User: The target is a DUF3850 domain-containing protein: MFRLWGKIWKDNHLLKDTVICDDSEDTRTHKIFRGLESICYEMDLGNPIWLESTVRHFKKHGKARFYQDNFIEQIDFDYLEIQVIEEDDE

The starting nanobody, numbered sequentially along its chain, is: EVQLVESGGGVVQPGRSLRLSCAASGFTISNYTMHWVRQAPGKGLEWIGNIRKDGRTKYNPSLKSLVTISRDDSTNTLYLQMNSLRAEDTAIYYCARHGVGIYNFGYWGKGTLVTVSS

Advisor: All structures and binding changes here are computed predictions, not experimental observations.

User: What does D54R+K58H do in the binder's CDR2?

Advisor: This mutant is predicted to bind more weakly than the start, which remains the running best. Binder Asp54 only grazes target Tyr41, but Lys58 hydrogen-bonds to the backbone of target Asp44 and forms a salt bridge with target Glu73. The new pose is uncertain, though a shorter, mostly neutral histidine would probably struggle to keep both links.

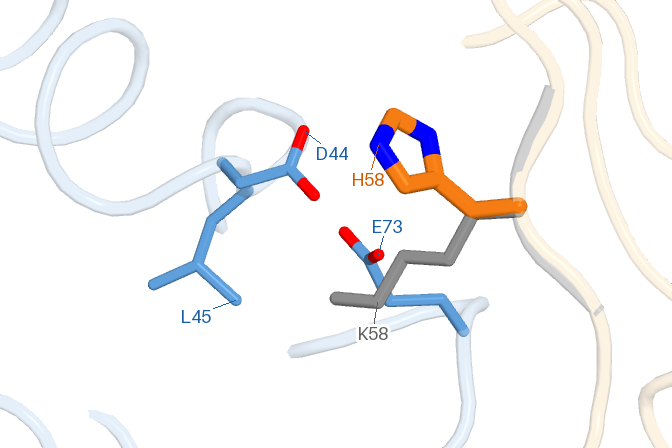
K58H is overlaid on the earlier pose, with the old side chain gray, the new one orange, and target Asp44, Leu45 and Glu73 blue. The close-ups each come from a single predicted structure, whose polar contacts are dashed; the discussion ignores those that don't recur across predictions.

User: What about D54S+I102L?

Advisor: The pair is predicted to destabilize the complex. Ile102, in the binder's CDR3, rests against target Phe33 and Trp50. Leucine branches differently and might fit those rings less well, but there is no reliable pose, and the loss could also come from replacing Asp54.

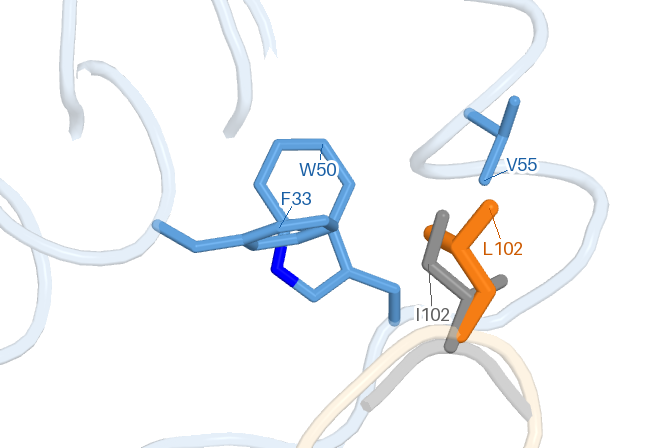
I102L is shown with target Phe33, Trp50 and Val55.

User: And N104D, in CDR3?

Advisor: Predicted binding is essentially unchanged, so the mutation is not kept. Asparagine and aspartate both just brush target Ile49, which suggests that this peripheral position can accommodate a negative charge.

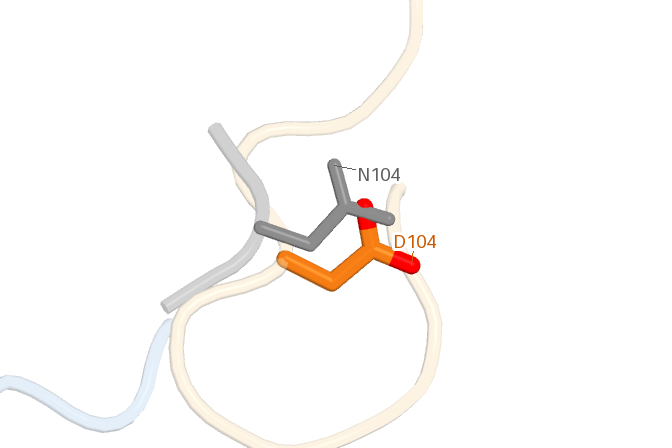
N104D appears with no target residue near enough to draw.

User: How does H35L+R52K fare?

Advisor: It is predicted to bind about as tightly as the start, which stays the running best. Binder His35, in CDR1, lies against target Ile72, and Arg52, in CDR2, forms a salt bridge with target Asp44. The replacements cannot be placed reliably, but leucine could preserve the packing and lysine keeps the charge.

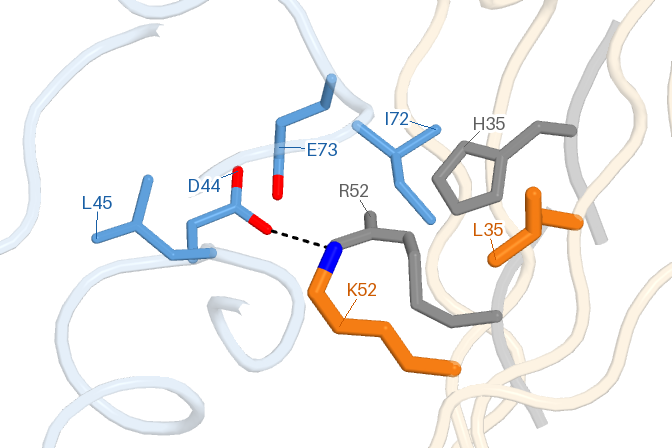
H35L+R52K is shown with target Asp44, Leu45, Ile72 and Glu73.

User: What happens with R52L?

Advisor: The nanobody is predicted to bind more weakly. Its pose is unresolved, but leucine cannot form a salt bridge with target Asp44. Since lysine was tolerated in the previous pair, positive charge is probably what binder position 52 contributes.

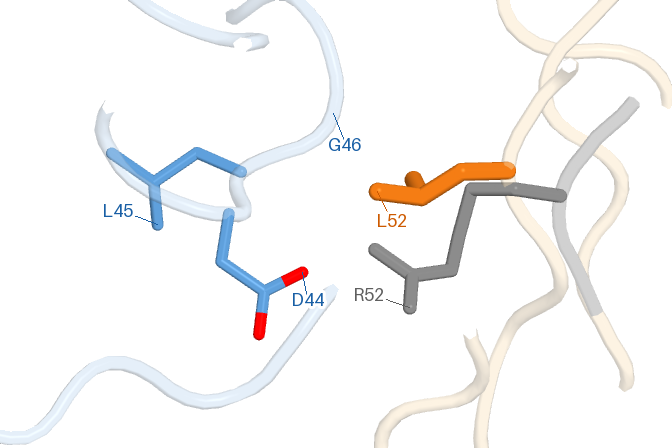
R52L is drawn beside target Asp44, Leu45 and Gly46.

User: What is the effect of R56Y+I102V?

Advisor: Together they are predicted to destabilize the complex. Tyrosine removes the charge that binder Arg56, in CDR2, pairs with target Asp44, while valine trims the side chain facing target Phe33 and Trp50. Either could matter, and the new geometry is unclear.

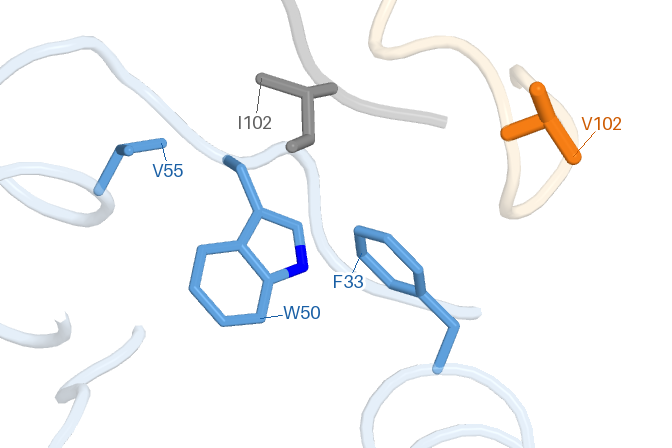
I102V is laid onto the earlier pose, near target Phe33, Trp50 and Val55.

User: And D54S by itself?

Advisor: This mutant is predicted to bind more weakly. The faint contact between binder Asp54 and target Tyr41 does not explain why, and serine's placement is uncertain. It does mean the D54S+I102L result cannot simply be blamed on leucine.

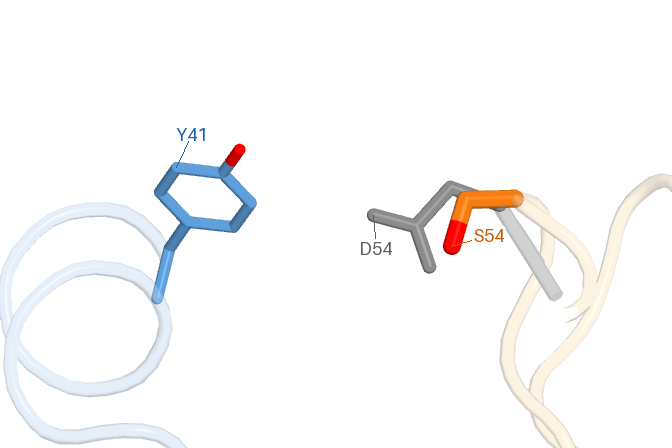
D54S is shown with target Tyr41.

User: What does R56M do?

Advisor: It is predicted to destabilize the complex. Methionine is long and flexible like arginine but uncharged, so losing the attraction to target Asp44 is a plausible cause, although no dependable pose confirms it.

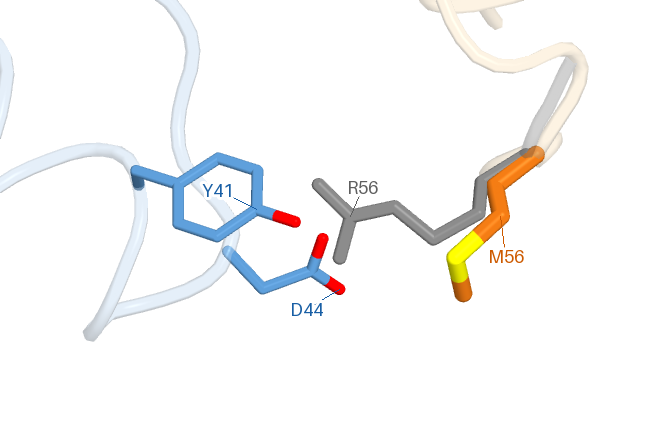
R56M is superimposed on the earlier pose, beside target Tyr41 and Asp44.

User: How about R56E+K58Q?

Advisor: The double mutant is predicted to bind more weakly, leaving the start as the running best. It removes positive partners of target Asp44 and Glu73 and adds a negative charge nearby. Repulsion may compound the lost salt bridges, but the arrangement is uncertain.

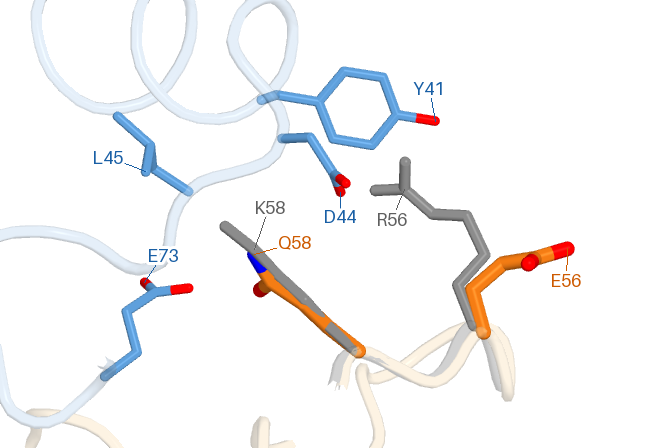
R56E+K58Q is overlaid on the earlier pose with target Tyr41, Asp44, Leu45 and Glu73.

User: What comes of N50T+H98R?

Advisor: Predicted stability hardly moves, and neither mutation is kept. Binder position 50 skims target Glu73 either way. In CDR3, Arg98 retains histidine's hydrogen bond to the backbone of target Asn47, but not its contact with Gly46.

Elsewhere, binder Arg52 gains a hydrogen bond to the target's Tyr41 backbone, and binder Ile102 and Trp108 reach target Val55 and Ile72, respectively. Binder Arg56 loses its salt bridge, so gains and losses may cancel.

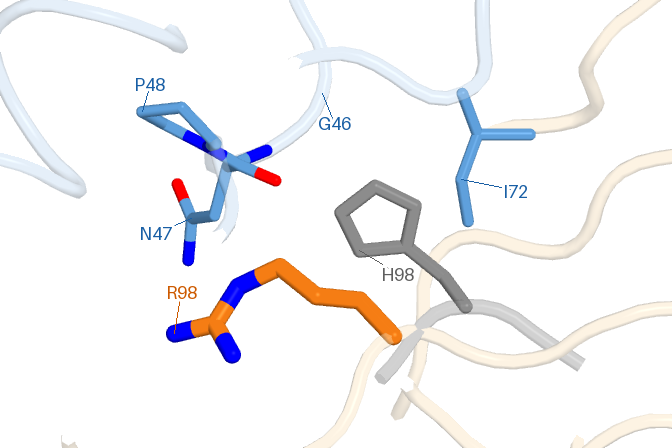
H98R is shown with target Gly46, Asn47, Pro48 and Ile72.

User: And H98D?

Advisor: This mutant is predicted to bind more tightly and becomes the running best. Binder Asp98 keeps the hydrogen bond to the backbone of target Asn47 while giving up histidine's packing, and the binder's framework Trp108 meets target Ile72. A shorter side chain may let the surfaces settle together. However, the Trp108 contact also appeared with N50T+H98R, so the contacts do not fully explain the gain.

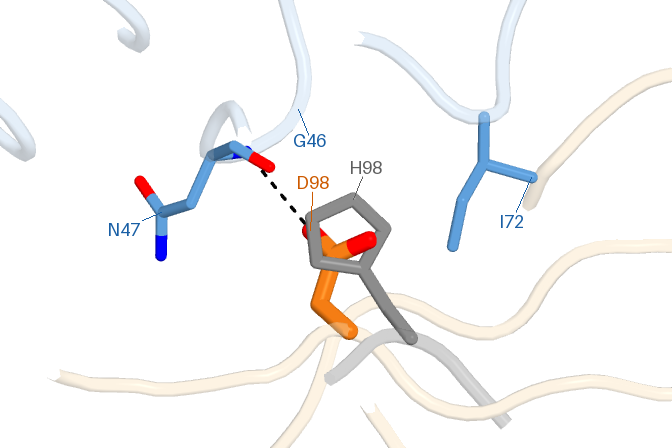
H98D is drawn with target Gly46, Asn47 and Ile72.

User: With Asp98 in place, what does K58N+G99K do?

Advisor: It is predicted to bind far more weakly, and both mutations are dropped. Asparagine lacks the reach and charge that binder Lys58 offers target Asp44 and Glu73. Binder Gly99 lightly touches target Asn47, and a lysine there might crowd the interface or strain CDR3. With two mutations and no trustworthy pose, these causes cannot be separated.

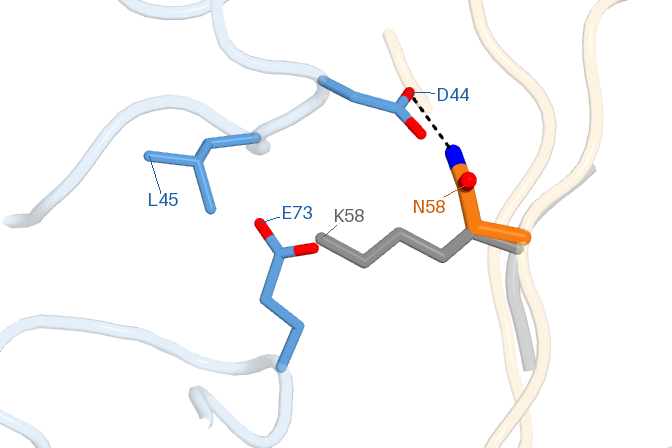
K58N is shown with target Asp44, Leu45 and Glu73.

User: What about K58R+D98T?

Advisor: The complex is predicted to be about equally stable, so the running best keeps Lys58 and Asp98. Binder Arg58 preserves both of lysine's links and adds a hydrogen bond to the backbone of target Gln74. Thr98 trades the hydrogen bond to target Asn47 for packing against Asn47 and Ile72.

Binder Thr33, His35 and Lys53 also gain contacts, while Ile102 loses touch with target Trp50. These shifts may offset one another.

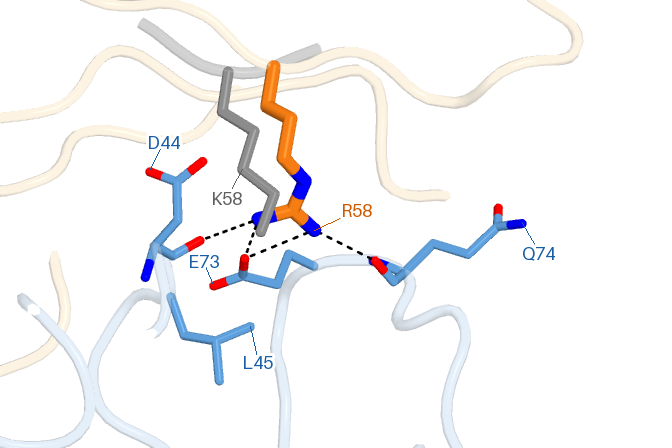
K58R appears alongside target Asp44, Leu45, Glu73 and Gln74.

User: How does G101R+I102Y fare in CDR3?

Advisor: The pair is predicted to destabilize the complex and is set aside. Binder Arg101 makes a backbone-to-backbone hydrogen bond with target Trp50, Tyr102 covers target Phe33, Trp50 and Val55 as isoleucine does, and binder Val100 now meets target Asn47. These contacts do not account for the loss, though added charge or bulk could carry a cost.

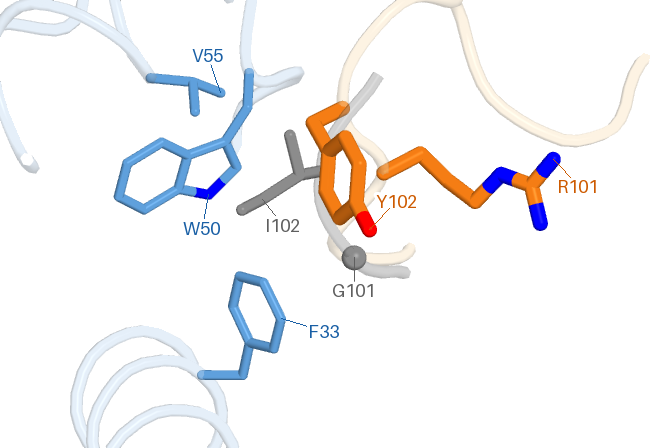
G101R+I102Y is shown with target Phe33, Trp50 and Val55.

User: And V100M+G101Y?

Advisor: This mutant is predicted to bind far more tightly, and both mutations join H98D in the running best. Binder Val100 has no consistent target contact, whereas Met100 nestles against target Phe33, Leu36, Glu37 and Asn47. Binder Tyr101 forms a backbone-to-backbone hydrogen bond with target Trp50, and Asp98 gains a hydrogen bond to target Asn47.

Methionine's flexible length plausibly reaches a partly hydrophobic helical surface that valine cannot. Arg101 made the same backbone bond in a mutant predicted to bind more weakly, so that bond guarantees nothing, but no mutant separates the contributions of Met100 and Tyr101.

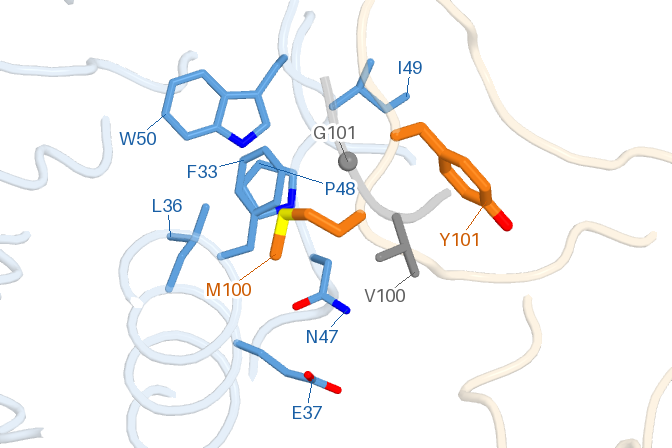
V100M+G101Y is drawn with target Phe33, Leu36, Glu37, Asn47, Pro48, Ile49 and Trp50.

User: What does T33I+F105R do on that background?

Advisor: It is predicted to stabilize the complex and becomes the running best. In CDR1, binder Thr33 has no lasting contact, while Ile33 just reaches target Leu45 and Gly46. In CDR3, Arg105 leans on target Ile49 as phenylalanine did, presumably through its hydrocarbon stem. Such small contact changes leave the gain unexplained, and either mutation could be responsible.

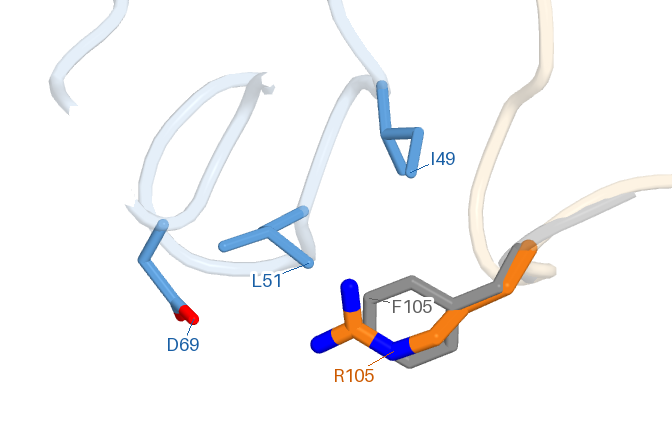
F105R is shown with target Ile49, Leu51 and Asp69.

User: Which design is best overall?

Advisor: The nanobody carrying T33I+H98D+V100M+G101Y+F105R, which is predicted to bind far more tightly than the start and has a confidently modelled interface.

Its sequence is: EVQLVESGGGVVQPGRSLRLSCAASGFTISNYIMHWVRQAPGKGLEWIGNIRKDGRTKYNPSLKSLVTISRDDSTNTLYLQMNSLRAEDTAIYYCARDGMYIYNRGYWGKGTLVTVSS

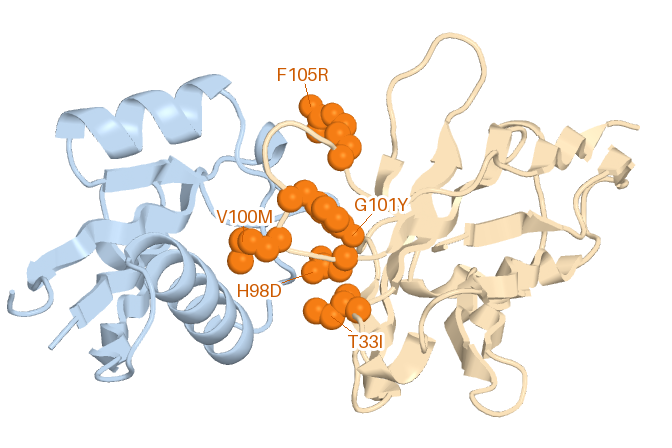
The whole final complex is shown with the target pale blue, the binder pale orange, and side chains that differ from the start as orange spheres.

User: What does this target want from a binder?

Advisor: The predictions favor a CDR3 that combines hydrophobic packing with backbone hydrogen bonds. Binder Met100 lies against the target helix bearing Phe33 and Leu36, and Ile102 covers target Phe33 and Trp50. Binder Tyr101 and Tyr103 both pair with the backbone of target Trp50, with Tyr103 also contacting target Leu51, Glu52 and Val55. At binder position 98, a short aspartate that hydrogen-bonds to target Asn47 is favored, despite the like charge of target Glu73 nearby. Binder Ile33 and Arg105 are supported only as a pair.

In CDR2, the predictions favor long, positive side chains at 52 and 58, facing target Asp44 and Glu73. Binder His35, Trp47 and Trp108 gather around target Ile72, and binder Asn60 hydrogen-bonds to target Gln74.

They disfavor removing those CDR2 charges or replacing binder Asp54 or Arg56, even though the Arg56 salt bridge is absent from the final model. Binder Gly99 and Ile102 also look safest left alone, although each was only changed alongside another mutation.